# Reading a nanobody interface on an ABC transporter ATP-binding protein

The surface this nanobody covers is built around a long loop of mixed hydrophobic and polar residues, bordered by helices. It belongs to a bacterial amino acid/amide ABC transporter ATP-binding protein 2 of the HAAT family. Every structure and binding outcome here comes from computation, not measurement.

Target: MTQPVLELRRLRAGYGHRRILNDISLSVEAGEIVALLGRNGAGKSTTLLAIAGFIADVEGEILLDGRPLTGPAHQRARAGTGLVIKGRSLFGSLSVADNLRLCDLAPAALLDIFPELEPRLGVAAGQLSGGEQQMVAVARALLRRPRVVLLDELTFGLSPAMARRVVDAVVSQSRNEGIAVLAVEQHIHIAERIATHAAIVADGEVKLHLRRDELLARAHEVEAIYLGHALDV

Starting nanobody: EVQLVESGGGLVQPGGSLTLSCAASGSTFKLSLVAWYRQAPGKKRELVAGIDRYRRTVYADSVKGRFTISRDNAKNSVYLQMNSLRAEDTAVYYCAVNPVGEGFSYHWGQGTLVTVSS

Predicted starting complex, target first:
Amino acid sequence: MTQPVLELRRLRAGYGHRRILNDISLSVEAGEIVALLGRNGAGKSTTLLAIAGFIADVEGEILLDGRPLTGPAHQRARAGTGLVIKGRSLFGSLSVADNLRLCDLAPAALLDIFPELEPRLGVAAGQLSGGEQQMVAVARALLRRPRVVLLDELTFGLSPAMARRVVDAVVSQSRNEGIAVLAVEQHIHIAERIATHAAIVADGEVKLHLRRDELLARAHEVEAIYLGHALDV
Amino acid sequence: EVQLVESGGGLVQPGGSLTLSCAASGSTFKLSLVAWYRQAPGKKRELVAGIDRYRRTVYADSVKGRFTISRDNAKNSVYLQMNSLRAEDTAVYYCAVNPVGEGFSYHWGQGTLVTVSS
């Protein structure tokens, strides 16, 4: 029962001539939420995309439940990955209900996570607020019962109240269903709210691993990595 | 910014086939939802087919079994194979992308005309 759900072993990746990931090694256990912290350009979103099968130039190993995770994105999704990207991934002209049916989900299943969305089931997804769209996108990923869900700035553009609601849903589902979570975040206080552990990334490498209870006490180390000043002097 | 160019429209006899293509620019195409819409004269624009980043598809009931949407992320392209065409399929067909990131709008191509006539 200590085998990680997701394991990255010296993950390297890039786009054509650009190497973005140089050495990403980490693991995520069932029910664990690992935050991947760093400034923009550090390799955070590229890490998620490499796992999800959207990067062609990938070296190292990606393991899901101890088995190599390979192939195109749709095969990885069937193997148990979920991906929630920043922005929308809903068909805006379809109702919320029809967006769920597209994924072979009963529309009523949304209400198991977000019962407040019941009056929205018949509404075109493009008419939802950004927060409501994020709730639907998150629920869609979670209701498929993935082994791991990959979250790219889960709370981006949300009011504080909506951000808390979405975070609470992810935490609850991770705990209750044993879903491993790898979440990209920029801000240490968001990681403190959602994560059990954090991995701080700079220059396509993990520079520091922290438990949740270390984040505030060692915030100066995280800030130094973001600024790049402590080791570059 | 996504730029979309449709091609492949034309005049075809009932029962015939056409393949529509949509070439997209932008680095996030592979993550985007892509759809074909159509608009017949005097009618509202309607969804024909859609495909997400996992190649899950949706079809309007009127085209199921006759039309197939597919995507090629290496070429940033989406295709609509239209078989067993009928006069009621006559419309301007639009490629639309729901881009990743900011905004809530589809980006639309200029459209390509399909005419099904004997």
């Amino acid at each position: 029962m200590t085998q990680p759900v997701l394991e990255l072993r010296r993950l390297r990746a890039g786009y054509g001539h650009r190497r973005i990931l140089n050495d990403i090694s980490l693991s995520v256990e069932a029910g664990e939420i690992v935050a991947l912290l760093g400034r923009n350009g550090a390799g955070k979103s590229t890490t998620l995309l490499a796992i999800a099968g959207f990067i062609a130039d990938v070296e190292g190993e990606i393991l899901l439940d101890g088995r190599p995770l390979t192939g195109p994105a749709h095969q990885r999704a069937r193997a148990g990955t979920g991906l929630v990207i920043k922005g929308r991934s809903l068909f805006g002209s379809l109702s919320v209900a029809d967006n769920l049916r597209l994924c072979d989900l009963a529309p009523a299943a949304l209400l198991d996570i977000f019962p407040e969305l019941e009056p929205r089931l018949g509404v075109a997804a493009g008419q939802l607020s950004g927060g409501e769209q994020q709730m639907v996108a998150v629920a869609r990923a979670l209701l498929r019962r993935p082994r791991v869900v990959l979250l790219d700035e889960l709370t981006f553009g949300l009011s504080p109240a909506m951000a808390r609601r979405v975070v609470d849903a992810v935490v609850s589902q991770s705990r209750n269903e044993g879903i491993a979570v790898l979440a990209v975040e920029q801000h240490i206080h968001i990681a403190e709210r959602i994560a059990t552990h954090a991995a701080i990334v700079a220059d396509g490498e993990v520079k520091l691993h922290l438990r949740r209870d270390e984040l505030l006490a060692r915030a100066h180390e995280v800030e130094a990595i973001y600024l790049g000043h402590a080791l570059d002097v | 910014e996504v730029q979309l160019v449709e091609s492949g429209g034309g005049l075809v006899q009932p029962g015939g086939s056409l393949t529509l293509s949509c070439a997209a620019s932008g680095s996030t195409f592979k993550l985007s939802l892509v759809a074909w819409y159509r608009q017949a004269p005097g009618k509202k624009r309607e969804l024909v087919a859609g495909i997400d980043r996992y190649r899950r598809t949706v079809y309007a009931d009127s085209v199921k079994g006759r039309f197939t949407i597919s995507r090629d992320n290496a070429k940033n392209s989406v295709y609509l194979q239209m078989n067993s065409l009928r006069a009621e399929d006559t419309a301007v067909y639009y490629c639309a992308v729901n881009p990743v990131g900011e905004g809530f709008s589809y980006h639309w191509g200029q459209g390509t005309l399909v005419t099904v006539s004997s």

Numbering runs sequentially along each chain, without an antibody scheme. Each mutant is built on and compared with the reference, the best design so far.

## CDR2 and the base of CDR3

With phenylalanine in place of binder Tyr54, the modelled complex appears less stable than the reference. The tyrosine lies against target Phe54, Ala73, His74 and Ala77. Only a hydroxyl is removed, which suggests that it matters, but the mutant cannot be placed reliably enough to show why.

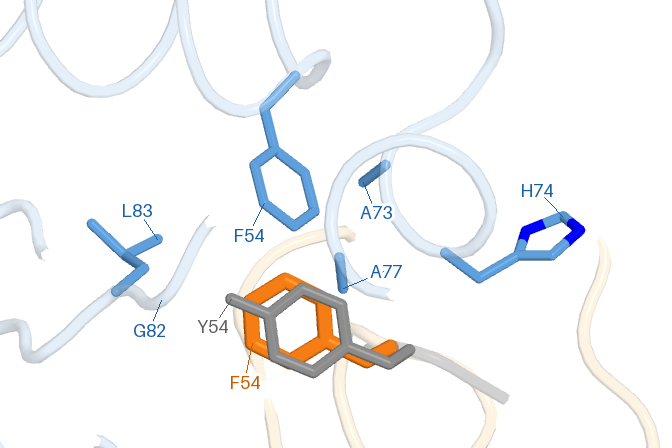
Phenylalanine (orange) in place of binder Tyr54 (gray), with target Phe54, Ala73, His74 and Ala77 in blue. Dashes in these pictures mark polar contacts in a single prediction; only those that persist from model to model count as bonds in the text.

The mutant with methionine in place of Val34 and arginine in place of Asn98 is expected to bind far more weakly than the reference. Val34 only grazes target Phe91, while Asn98 rests on target Arg88. The new binding geometry is uncertain. Repulsion between the arginines is plausible, but either mutation could be responsible.

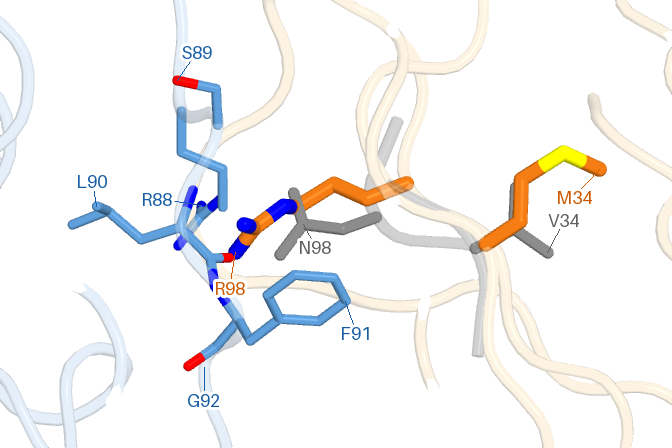
Methionine in place of Val34 and arginine in place of Asn98, overlaid on the earlier pose beside target Arg88 through Gly92.

Introducing methionine in place of Arg53 raises the predicted affinity, and this mutant becomes the reference. Arginine contacts target Phe54 and Ile85 and hydrogen-bonds to the backbone of target Leu83. Methionine gives up that bond and nestles against Phe54 and Leu83. A flexible, uncharged chain probably suits these greasy neighbors better.

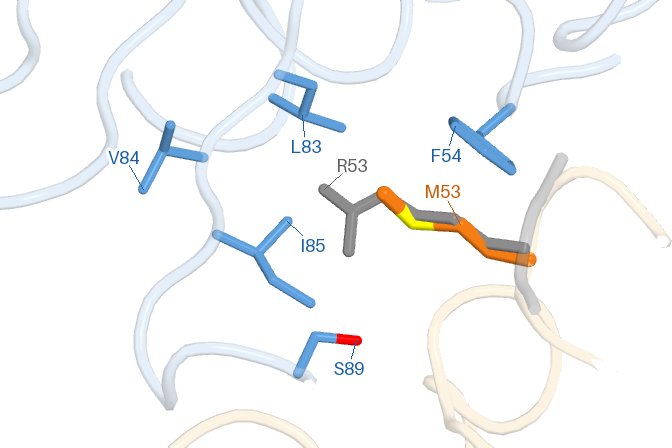
Methionine in place of Arg53, near target Phe54, Leu83 and Ile85.

The target and the mutant with isoleucine in place of both Met53 and Arg56 are predicted to associate less tightly than the reference pair. Ile53 keeps target Phe54 but loses Leu83, and Ile56 only brushes target Cys103, on which arginine rests. New hydrogen bonds, from binder Tyr54 to the target Leu83 backbone and from binder Arg55 to target His74, apparently fail to compensate. Either shorter side chain may lack the necessary reach.

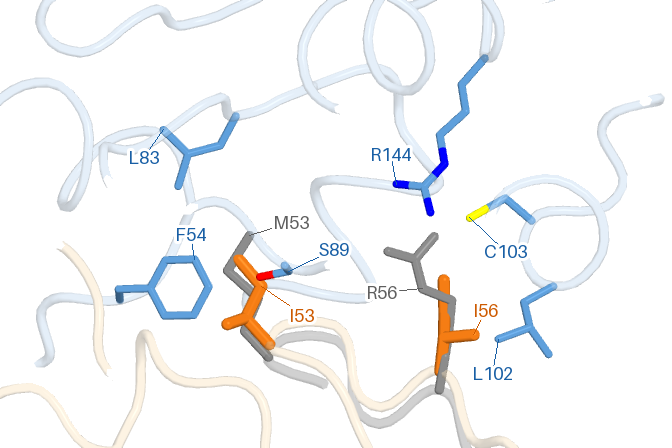
Isoleucines in place of Met53 and Arg56, with target Phe54, Leu83, Leu102, Cys103 and Arg144.

## CDR1, CDR3 and the long target loop

Carrying asparagine in place of Leu31, the computed complex appears far less stable than the reference. Leucine sits against target Leu49 and Phe54. No dependable pose emerges for the mutant, but a polar amide is presumably a poor partner for this hydrophobic patch.

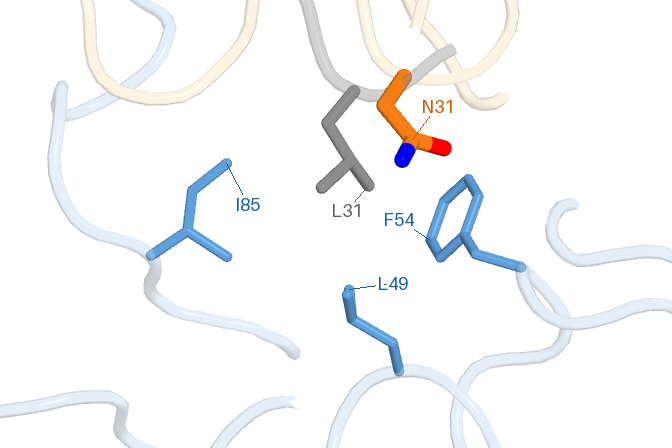
Asparagine in place of Leu31, with target Leu49, Phe54 and Ile85.

The mutant with histidine in place of Leu33 and methionine in place of Phe104 is expected to bind on par with the reference, so neither mutation is kept. Histidine retains leucine's contacts with target Ser89, Leu90 and Phe91 and adds a hydrogen bond to the Leu90 backbone. Methionine keeps target Arg88, Leu90, Gly126 and Gln133 but loses Ala125. Both changes may be harmless, or they may cancel.

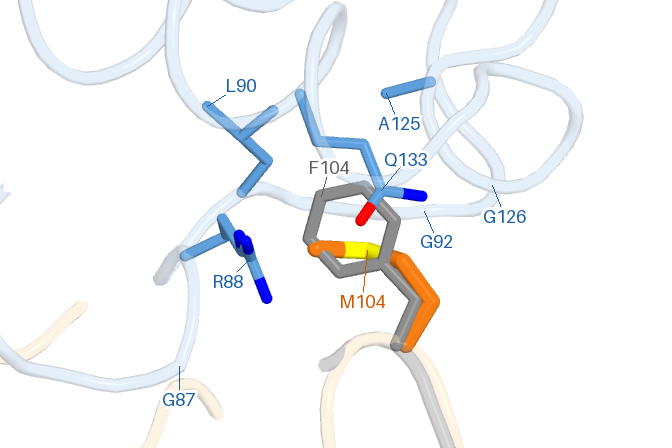
Methionine in place of Phe104, among target Arg88, Leu90, Ala125 and Gln133.

Introducing glutamine in place of Asn98 leaves the predicted affinity about the same, and the reference stands. Asparagine skims target Gly87, Ser89 and Leu90, and glutamine skims Arg88, Ser89 and Leu90. Neither amide takes a firm hold here.

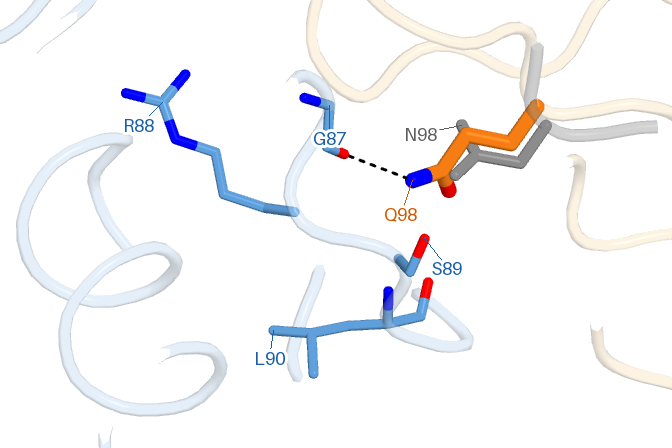
Glutamine in place of Asn98, beside target Gly87 through Leu90.

## Around target His74 and Phe54

The target and the mutant with threonine in place of Tyr54 form a complex predicted to be looser than the reference. Threonine still meets target His74 and Ala77, but no longer Phe54 or Ala73. Binder Arg55 settles onto target His74, while binder Tyr37 and Met53 lose their packing against target Ser93 and Leu83, respectively. Since phenylalanine also falls short, this position seems to favor ring and hydroxyl together.

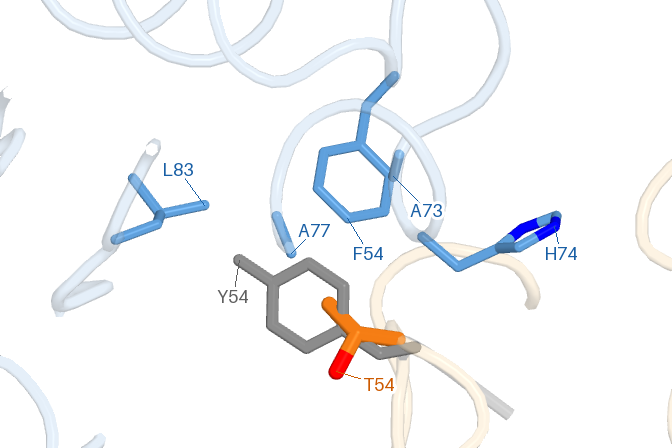
Threonine in place of binder Tyr54, facing target Phe54, Ala73, His74 and Ala77.

With glutamine in place of Arg55, the modelled complex appears about as stable as the reference, which is retained. Arginine just reaches target His74 and glutamine makes no lasting contact, so there is probably little to lose.

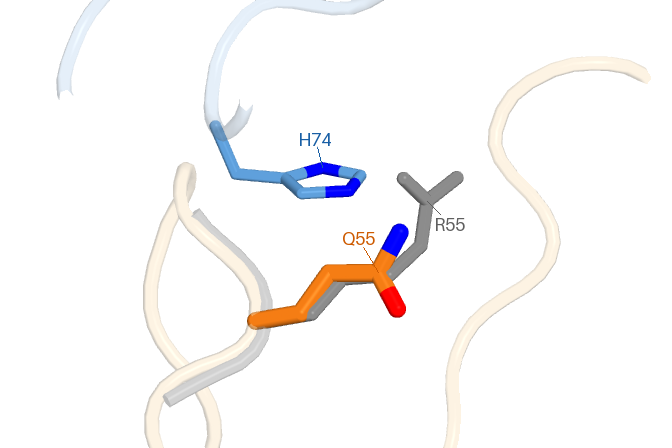
Glutamine in place of Arg55, near target His74.

The mutant with leucine in place of Val100 is expected to show weaker binding than the reference. Valine lightly touches target Ile85 and Lys86, whereas leucine presses against target Phe54 and Ile85. However, binder Leu31, Met53 and Val58 lose target Leu49, Leu83 and Leu94, respectively. The extra bulk may gain local contact by unseating the rest of the binder.

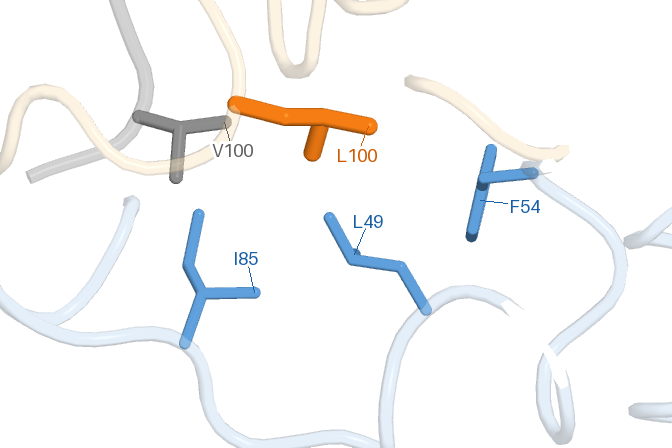
Leucine in place of Val100 near target Leu49, Phe54 and Ile85, with the old binder overlaid on the new pose.

## Around target Leu90

Introducing isoleucine in place of Val58 and leucine in place of Phe104 roughly preserves the predicted affinity, and the reference is unchanged. Ile58 meets target Leu94 as valine does. Leu104 holds target Leu90, Ala125 and Gln133 but releases Arg88 and Gly126, and binder Tyr106 loses its hydrogen bond to the target Gly92 backbone. An aromatic ring at binder position 104 seems dispensable.

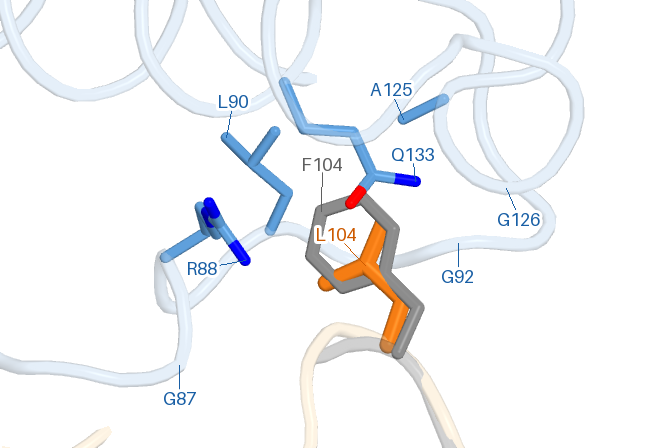
Leucine in place of Phe104, with target Arg88, Leu90, Ala125 and Gln133.

The target and the mutant with leucine in place of both Val34 and Phe104 are predicted to bind more tightly than the reference pair, and both mutations carry forward. Leu104 makes the same contacts as in the previous mutant, and the Tyr106 bond is again lost. Leu34, like valine, hardly reaches target Phe91, though binder Val100 now leans on target Lys86. Leu34 might adjust how the binder's loops sit, but neither mutation is tested alone and the contacts do not clearly explain the gain.

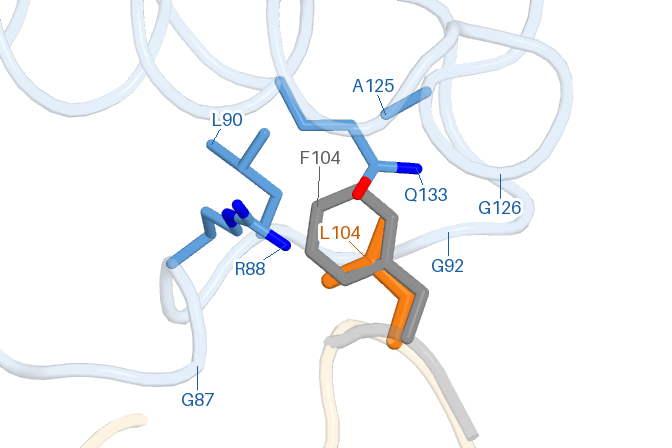
Leucine in place of Phe104, beside target Leu90, Gly92, Ala125 and Gln133.

Carrying glutamine in place of Asn98 on this background, the computed complex appears more stable than the reference, and the mutant takes its place. Asparagine only grazes target Gly87 and Ser89, while glutamine, one methylene longer, hydrogen-bonds to the target Leu90 backbone. The same mutation is neutral without binder Leu34 and Leu104, so one or both presumably help position the amide.

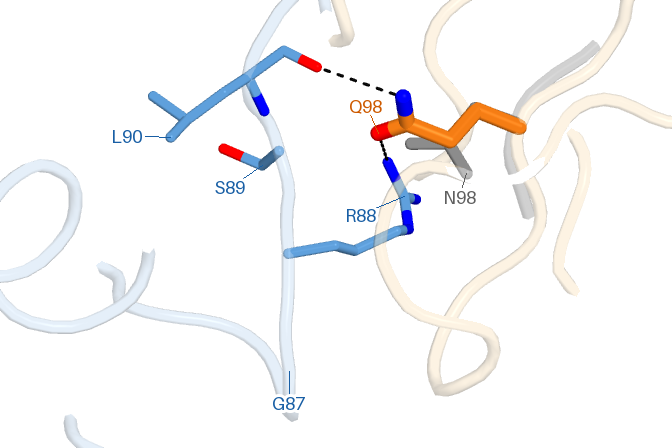
Glutamine in place of Asn98, alongside target Gly87, Arg88, Ser89 and Leu90.

## The CDR2 rim and target Phe91

The mutant with asparagine in place of Arg56 is expected to bind about as well as the reference and is not adopted. Asparagine keeps target Leu102, loses Cys103 and removes a positive charge near target Arg144, while binder Val58 gains contact with Leu102. Reduced repulsion may balance the lost packing.

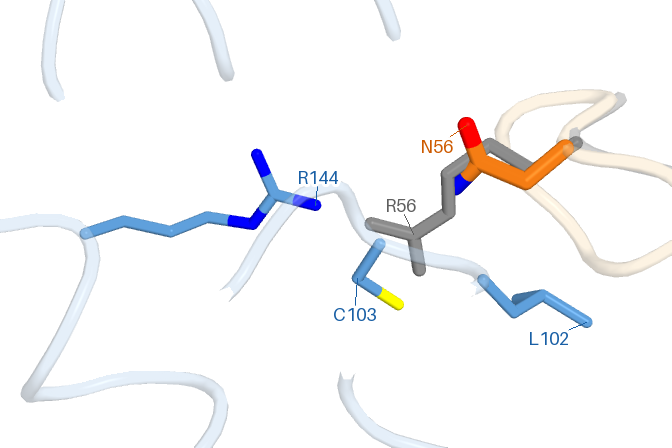
Asparagine in place of Arg56, with target Leu102, Cys103 and Arg144.

Introducing threonine in place of Leu33 and isoleucine in place of Met53 sharply lowers the predicted affinity. Thr33 retains target Phe91 but loses Ser89 and Leu90, Ile53 again loses target Leu83, and binder Leu47 parts from target Leu94. Both new side chains branch near the backbone and probably reach less far, though their effects cannot be separated.

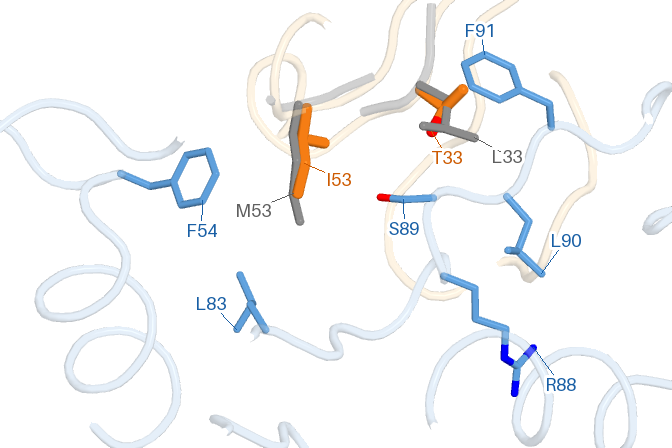
Threonine in place of Leu33 and isoleucine in place of Met53, with target Phe54, Leu83 and Arg88 through Phe91.

The target and the mutant with aspartate in place of Arg55 form a complex predicted to be about as tight as the reference, which stays. Neither side chain contacts the target consistently, which likely explains why even charge reversal is tolerated.

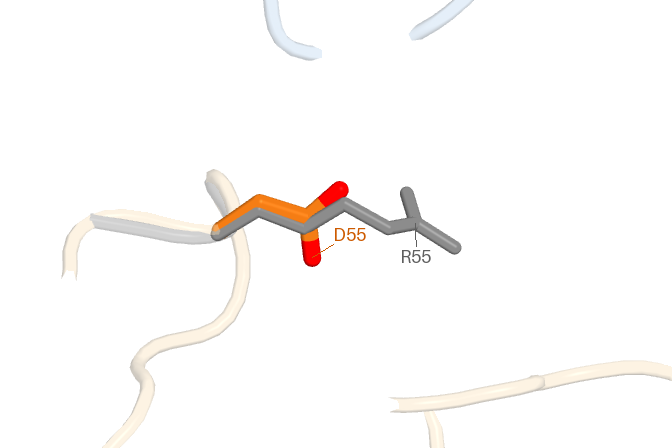
Aspartate in place of Arg55, with no target residue near enough to draw.

## The whole interface

The best design carries Leu34, Met53, Gln98 and Leu104. Its interface is modelled with confidence, and it is predicted to bind far better than the starting nanobody.

Final nanobody: EVQLVESGGGLVQPGGSLTLSCAASGSTFKLSLLAWYRQAPGKKRELVAGIDMYRRTVYADSVKGRFTISRDNAKNSVYLQMNSLRAEDTAVYYCAVQPVGEGLSYHWGQGTLVTVSS

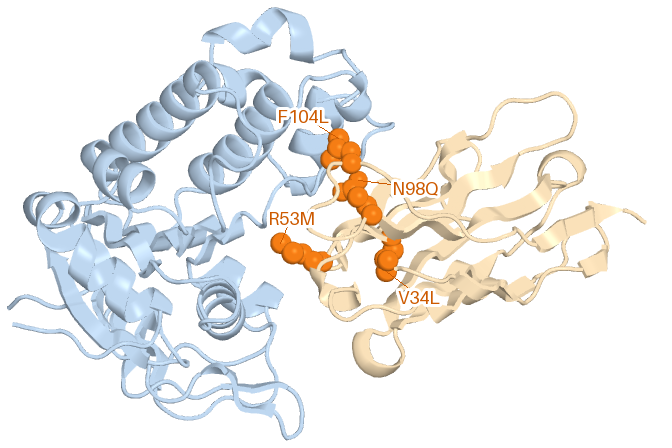
The final complex, with the target pale blue, the binder pale orange and side chains that differ from the start as orange spheres.

The predictions favor hydrophobic cover around target Phe54, supplied by binder Leu31, a flexible Met53 and a full tyrosine at 54. Along the long target loop, they favor a residue at binder position 33 that spans Ser89 to Phe91, as leucine and histidine do, and a glutamine at 98 that reaches the Leu90 backbone when accompanied by binder Leu34 and Leu104. Binder position 104 appears to accept several sizeable nonpolar side chains, 56 tolerates asparagine, and 55 is indifferent to charge.

The predictions argue against a polar amide at binder position 31 and extra bulk at 100. Less certainly, because the evidence comes from paired mutations, they also disfavor threonine at 33, isoleucine at 53 and arginine at 98, next to target Arg88.